Side-chain substitutions in a minibinder against ribonuclease H

The target is ribonuclease H from Paracoccus denitrificans: MNALFAWTDGACSGNPGPGGWGVLMRAMDGDRMLKERELSGGEAETTNNRMELMAAISALEALTRPSEITVTTDSAYVKNGVTQWIHGWKKNGWRTADRKPVKNADLWQRLDAAQARHQVRWEWIKGHAGHPENERADELARAGMAPFKPARVSG

The starting binder, our first working design, has 91 residues: QEEEEEEEEELEIKKIEVELDEEDNELYVTLTAKNGGKEYNYYIWYDLETGEREVYVDKGPPSESQADRVIEYAKVYADEAIKKVEKKKKQ

A model of the two together, with the target as the first chain:
Amino acid sequence: MNALFAWTDGACSGNPGPGGWGVLMRAMDGDRMLKERELSGGEAETTNNRMELMAAISALEALTRPSEITVTTDSAYVKNGVTQWIHGWKKNGWRTADRKPVKNADLWQRLDAAQARHQVRWEWIKGHAGHPENERADELARAGMAPFKPARVSG
Amino acid sequence: QEEEEEEEEELEIKKIEVELDEEDNELYVTLTAKNGGKEYNYYIWYDLETGEREVYVDKGPPSESQADRVIEYAKVYADEAIKKVEKKKKQ
Repeated sequence: MNALFAWTDGACSGNPGPGGWGVLMRAMDGDRMLKERELSGGEAETTNNRMELMAAISALEALTRPSEITVTTDSAYVKNGVTQWIHGWKKNGWRTADRKPVKNADLWQRLDAAQARHQVRWEWIKGHAGHPENERADELARAGMAPFKPARVSG
Repeated sequence: QEEEEEEEEELEIKKIEVELDEEDNELYVTLTAKNGGKEYNYYIWYDLETGEREVYVDKGPPSESQADRVIEYAKVYADEAIKKVEKKKKQ
């Protein structure tokens, strides 16, 4: 059967500042690529962690029917959230131990809803470690960010 | 009558795991603790650039004194990791 993959990345210039997110999606039959999609977007005032979340959300929301998908991220923030933190958050109303709203709860809730529609396998990789698909997602994130930066246009 | 919640001496730290994300300048701490015969996980997200932090509980009573004690205990490991990050940035 066909396997679905997404590679996601976020980028941000400053904290907060202009940011972007990028997604590379593939449908594979063994080692044969059947289809490829690229997604990107950006915001004028955001953070790196919000863009990492947006990349993951956008990958899952792009799926039009319940699917089995492997989503690869280089974000420790996303990895720790989806594999560990989110379970407690769902039980306690998205609050920290001292009863404050969890930072980025709006996007975490959106991500949780998106992944619940699918069978998601999360994979974590170290960023900038020579993974071509992750490098492409990084390029897409930077392209999504570029219109919001005040500095010179990359050539 | 409301009881005070300062009597958590049975909170026993069993394990501390520290993950440093040097690229994003963030620290992730997982503490496994025993309280009343049950094991719990406490998670700390720490933004090394801003100093902002959040503590999350897996299960159990999230009291303010328990969270503060968990954070203080883990501070030694966080400070060590922070020193490594600052050292690398000078290189």

The target site includes acidic Asp9, Glu52 and Asp74, a helical surface bearing Tyr77, Trp85 and Trp89, and a loop spanning Arg95 to Lys103. All structures and binding changes here are computed, not measured in a laboratory. Substitutions are always in the binder.

1. Q: Binder Asp24 sits near the like-charged target Glu52, Tyr28 touches target Ala76, Tyr77, Asn80 and Trp85, and Pro61 has no steady partner. Is D24R/Y28F/P61V expected to enhance or reduce affinity?
A: Expected to enhance it; this becomes the working design. Arg24 forms salt bridges with target Asp9, Glu52 and Asp74, Phe28 keeps the ring's packing, and Val61 only grazes the target. Turning repulsion into attraction probably helps, though no substitution is isolated.

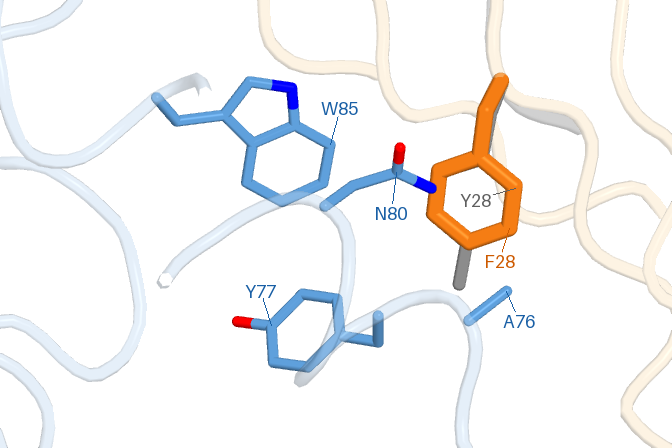
Y28F, old side chain gray and new orange, with target Ala76, Tyr77, Asn80 and Trp85 in blue. In every panel, a dashed line is a polar contact in that particular model; the text goes by what most predictions agree on, which may be fewer bonds.

2. Q: Binder Arg24 pairs with that acidic cluster, while on strand 4 Glu54 hydrogen-bonds to the target's Lys103 backbone and Tyr56 rests against its Trp85, Trp89, Thr96 and Val102. Is R24K/E54D/Y56V likely to make the binder stickier?
A: No, likely far less sticky. No reliable pose emerges, so it is only an inference that the shorter side chains miss their partners.

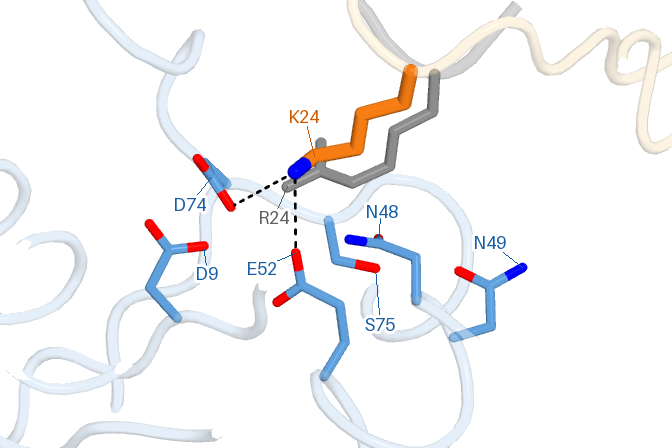
R24K with target Asp9, Glu52 and Asp74.

3. Q: Binder Phe28 and Tyr56 both touch target Trp85; Pro62 lacks steady contact. Say whether F28M/Y56E/P62V is predicted to hurt or help binding.
A: It hurts predicted binding greatly. Placement is uncertain, but losing both rings and bringing charge to a hydrophobic surface could explain it.

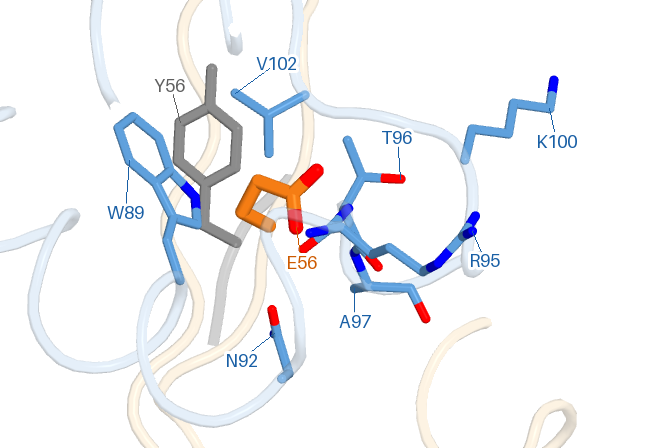
Y56E, overlaid on the earlier pose, with target Trp89, Thr96 and Val102.

4. Q: Binder Glu26 hydrogen-bonds to target Asn49, Tyr43 lies against target Gln84 and Trp85, and Glu54 meets target Thr96 and Lys103. Is E26Y/Y43W/E54I expected to enhance or reduce affinity?
A: Expected to reduce it sharply. Without a dependable pose, crowding and lost hydrogen bonds remain guesses.

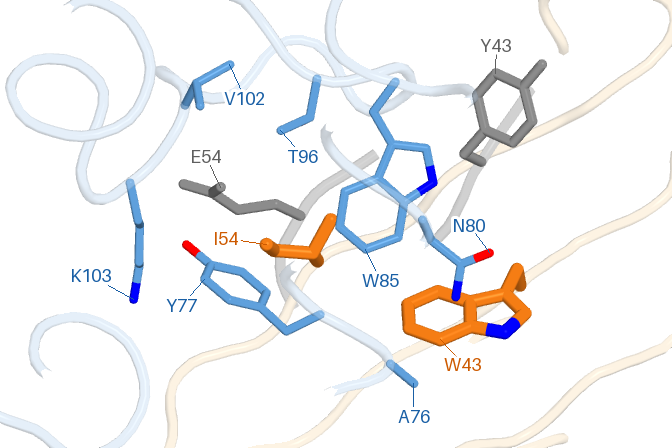
E54I and Y43W with target Trp85, Thr96 and Lys103.

5. Q: Binder Val57 brushes target Gly88 and Asn92, Ala67 brushes target Ala97, and loop residue Lys59 has no steady partner. Is V57G/K59W/A67S likely to make the binder stickier?
A: Yes, likely stickier, making it the working design. Trp59 lies across target Asn92, Arg95, Thr96, Ala97 and Arg99, hydrogen-bonding to the Arg95 backbone, and binder Glu64 gains a salt bridge to target Arg99. The broad indole plausibly suits this loop, perhaps aided by glycine's flexibility.

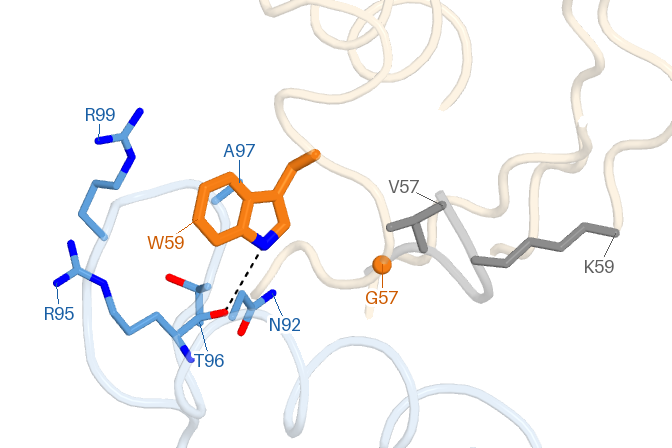
K59W and V57G, the old binder overlaid on the new pose, with target Asn92, Arg95 and Arg99.

6. Q: Binder Glu23 hydrogen-bonds to target His128, and Tyr56 sits between the target's tryptophans and loop. Say whether E23K/Y56P is predicted to hurt or help binding.
A: It hurts modelled binding severely. Lys23 pairs with target Asp9 and Asp74, but Pro56 loses target Thr96 and Val102, and binder Trp45 and Trp59 lose some packing. Proline, lacking a backbone NH, may distort the strand.

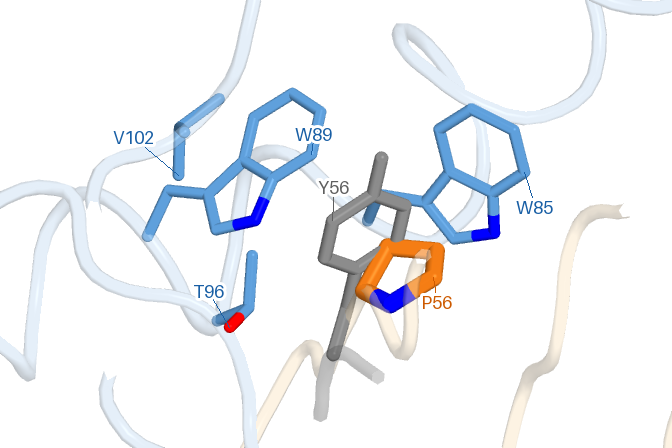
Y56P with target Trp85, Trp89, Thr96 and Val102.

7. Q: Binder Tyr43 touches target Gln84 and Trp85, Glu54 holds target Lys103, and Gly57 grazes target Asn92. Is Y43F/E54K/G57A expected to enhance or reduce affinity?
A: Expected to reduce it greatly. The variant has no convincing placement; repulsion between Lys54 and target Lys103 is one possible cause.

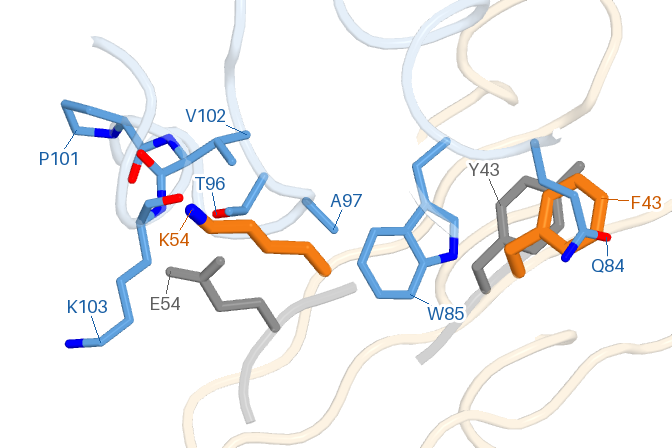
E54K and Y43F, overlaid on the earlier pose, with target Gln84, Trp85 and Lys103.

8. Q: Binder Glu2 lacks steady contact, Glu23 meets target His128, and Val55 pairs backbone to backbone with target Ala97. Is E2P/E23K/V55I likely to make the binder stickier?
A: No, likely about unchanged, so the working design stands. Lys23 forms salt bridges with target Asp9 and Asp74, and Ile55 keeps the backbone bond, but binder Trp59 loses its packing against target Arg95. Gains and losses may cancel.

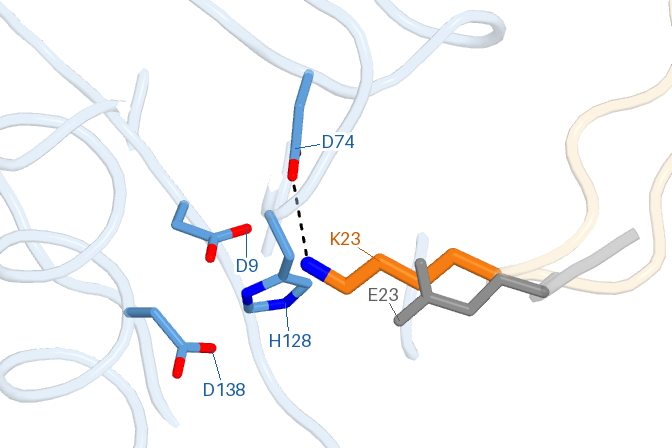
E23K with target Asp9, Asp74 and His128.

9. Q: Binder Glu19 pairs with target Lys79 and hydrogen-bonds to target Asn80, while binder Glu52 and Glu54 engage target Lys103. Say whether E19V/E52D/E54D is predicted to hurt or help binding.
A: It hurts computed binding badly. Val19 loses its partners, Asp52 scarcely reaches Lys103, and Asp54 trades the backbone hydrogen bond for a salt bridge. Glutamate's reach may matter alongside its charge.

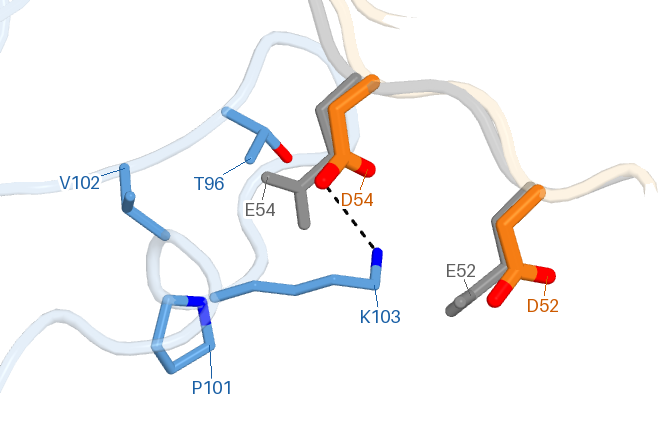
E54D and E52D with target Thr96 and Lys103.

10. Q: Binder Glu26 bonds to target Asn49, and Tyr56 leans on target Trp85 and Trp89. Is E26F/Y56R expected to enhance or reduce affinity?
A: Expected to reduce it steeply. The pose is unresolved, but phenylalanine cannot supply that hydrogen bond, and arginine probably replaces the ring poorly.

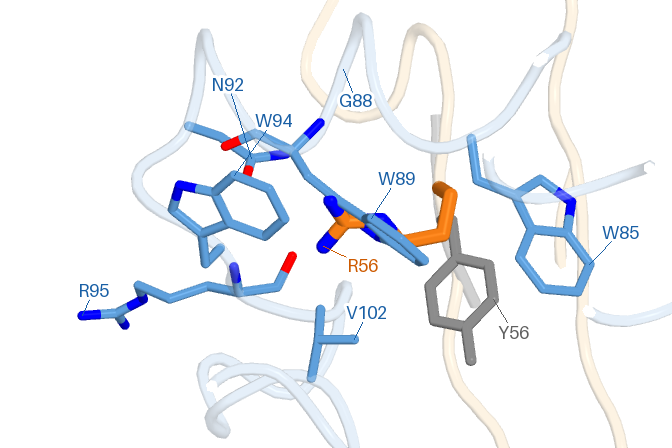
Y56R, overlaid on the earlier pose, with target Trp85, Trp89 and Val102.

11. Q: Binder Glu54 and Tyr56 together cover target Thr96, Val102 and Lys103. Is E54K/Y56T likely to make the binder stickier?
A: No, likely much less sticky. No trustworthy complex is predicted; reversed charge and lost aromatic packing could each contribute.

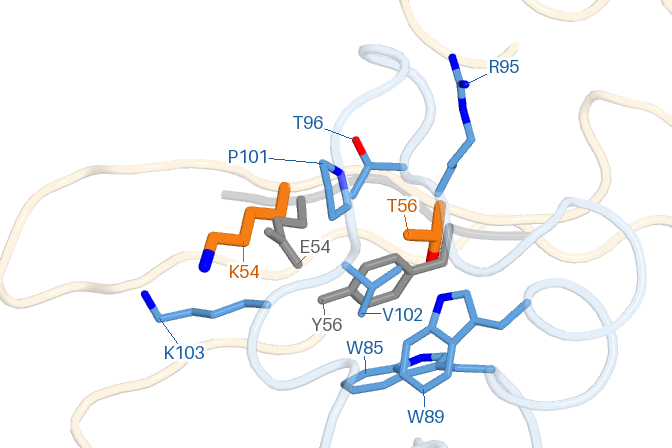
Y56T and E54K, overlaid on the earlier pose, with target Trp85, Trp89 and Lys103.

12. Q: Binder Glu26 meets target Asn49, Phe28 touches target Ala76, Tyr77 and Trp85, and Glu54 holds target Lys103. Say whether E26F/F28Y/E54D is predicted to hurt or help binding.
A: It hurts predicted binding heavily, leaving the pose uncertain. Since the starting design accommodates Tyr28, suspicion falls on the glutamate substitutions.

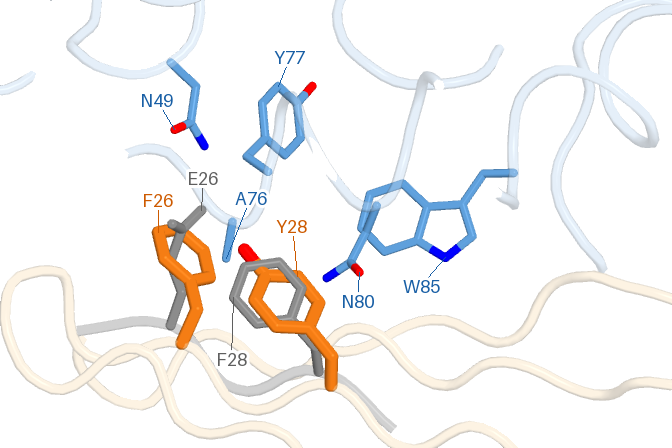
F28Y and E26F with target Asn49, Tyr77 and Trp85.

13. Q: Binder Glu26, Tyr43 and Val55 contact target Asn49, Trp85 and Ala97, respectively. Is E26S/Y43F/V55L expected to enhance or reduce affinity?
A: Expected to reduce it. Ser26 hardly reaches Asn49, Phe43 preserves the ring contacts, and Leu55 keeps its backbone bond but loses packing. Binder Trp59 also loses much of its packing, suggesting a looser fit along the target loop.

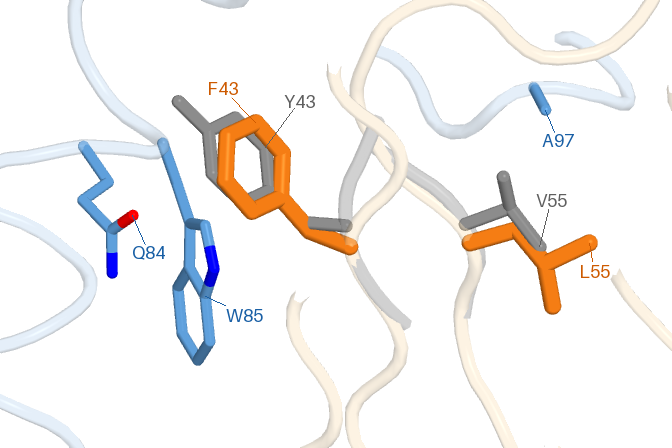
Y43F and V55L with target Gln84, Trp85 and Ala97.

14. Q: Binder Tyr43 and Tyr56 share target Trp85, and binder Glu52 pairs with target Lys103. Is Y43A/E52P/Y56R likely to make the binder stickier?
A: No, likely far less sticky. The contacts cannot be read reliably, but removing rings and putting proline in a strand probably undermine both packing and shape.

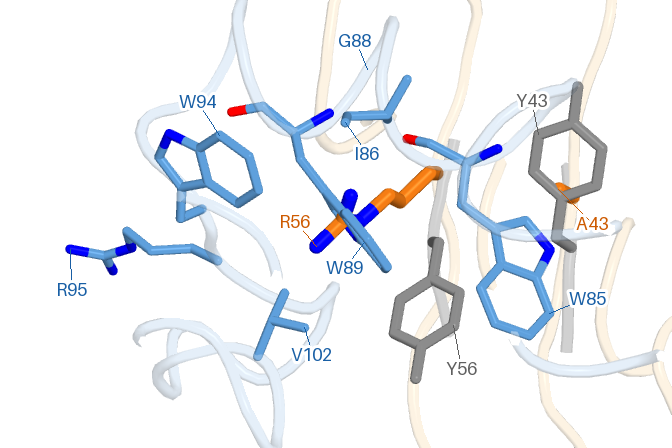
Y56R and Y43A, overlaid on the earlier pose, with target Trp85 and Trp89.

15. Q: Binder Glu19 and Glu64 form salt bridges with target Lys79 and Arg99, respectively, and Glu54 bonds to the target's Lys103 backbone. Say whether E19R/E54Q/E64D is predicted to hurt or help binding.
A: It hurts modelled binding greatly. Gln54 keeps that bond and adds one to the target's Pro101 backbone, but Arg19 and Asp64 lack steady contacts. The lost salt bridges are the likelier cause.

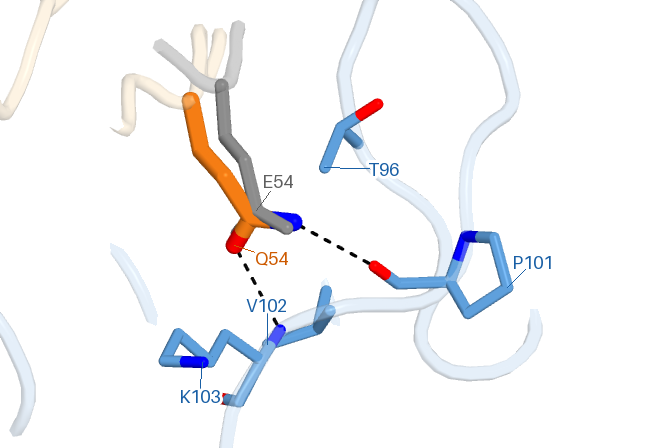
E54Q with target Thr96, Pro101, Val102 and Lys103.

16. Q: Binder Glu23 hydrogen-bonds to target His128, and Glu49 skims target Asn15; both lie in loops. Is E23K/E49N expected to enhance or reduce affinity?
A: Expected to enhance it; this becomes the working design. Lys23 pairs with target Asp9 and Asp74, binder Asp21 gains contact with target Ala76, and Asn49 has no steady partner. Charge matching probably contributes, but E23K brings no net gain in variants 6 and 8, so its companions seem to matter.

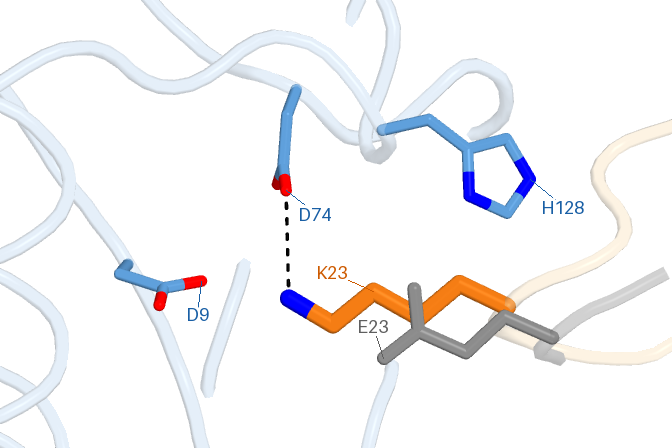
E23K with target Asp9, Asp74 and His128.

17. Q: Binder Arg24 engages the target's acidic cluster, Glu26 its Asn49, and Phe28 its Ala76, Tyr77 and Trp85. Is R24K/E26T/F28H likely to make the binder stickier?
A: No, likely much less sticky, with no settled pose. Lysine may not reproduce arginine's spread of interactions, though shorter Thr26 or more polar His28 could equally be responsible.

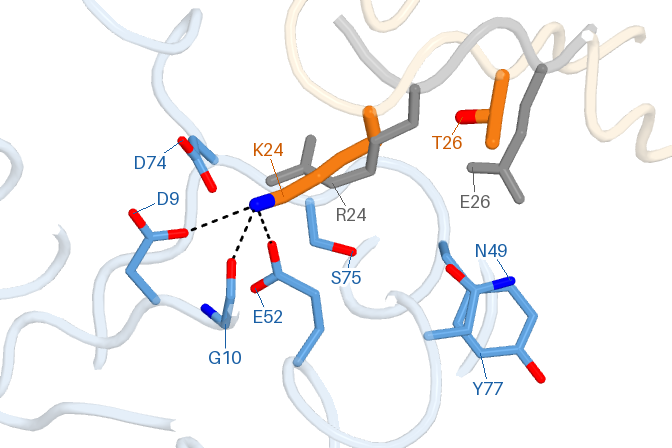
R24K and E26T with target Asp9, Asn49, Glu52 and Asp74.

The best design is variant 16, carrying E23K, D24R, Y28F, E49N, V57G, K59W, P61V and A67S, and it is predicted to bind far better than the start: QEEEEEEEEELEIKKIEVELDEKRNELFVTLTAKNGGKEYNYYIWYDLNTGEREVYGDWGVPSESQSDRVIEYAKVYADEAIKKVEKKKKQ

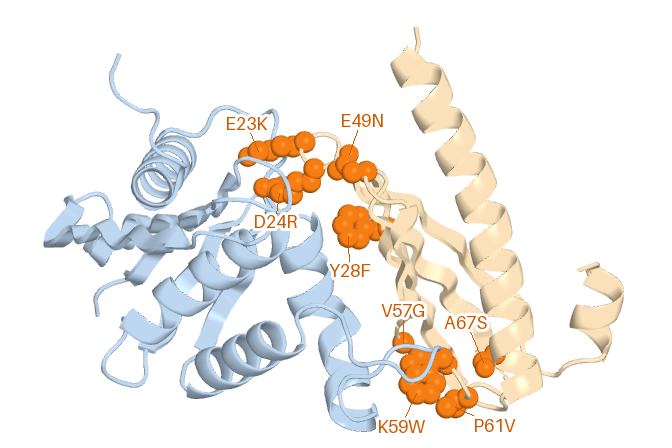
The final complex, target pale blue and binder pale orange, with side chains that differ from the start as orange spheres.

The predictions favor positive side chains at binder positions 23 and 24, especially arginine at 24, facing the target's acidic cluster. They favor aromatics at binder positions 28, 43, 45 and 56 around target Trp85, and tryptophan at 59 along the target loop, where binder Val55 supplies backbone pairing. They also favor binder glutamates: 19 for target Lys79, 26 for target Asn49, 52 and 54 for target Lys103, and 64 for target Arg99.

Because the substitutions come in groups, each preference is an inference. With that caution, the predictions argue against shortening those glutamates or reversing their charge, putting proline in strand 4, or replacing binder Tyr56 with a small or charged residue.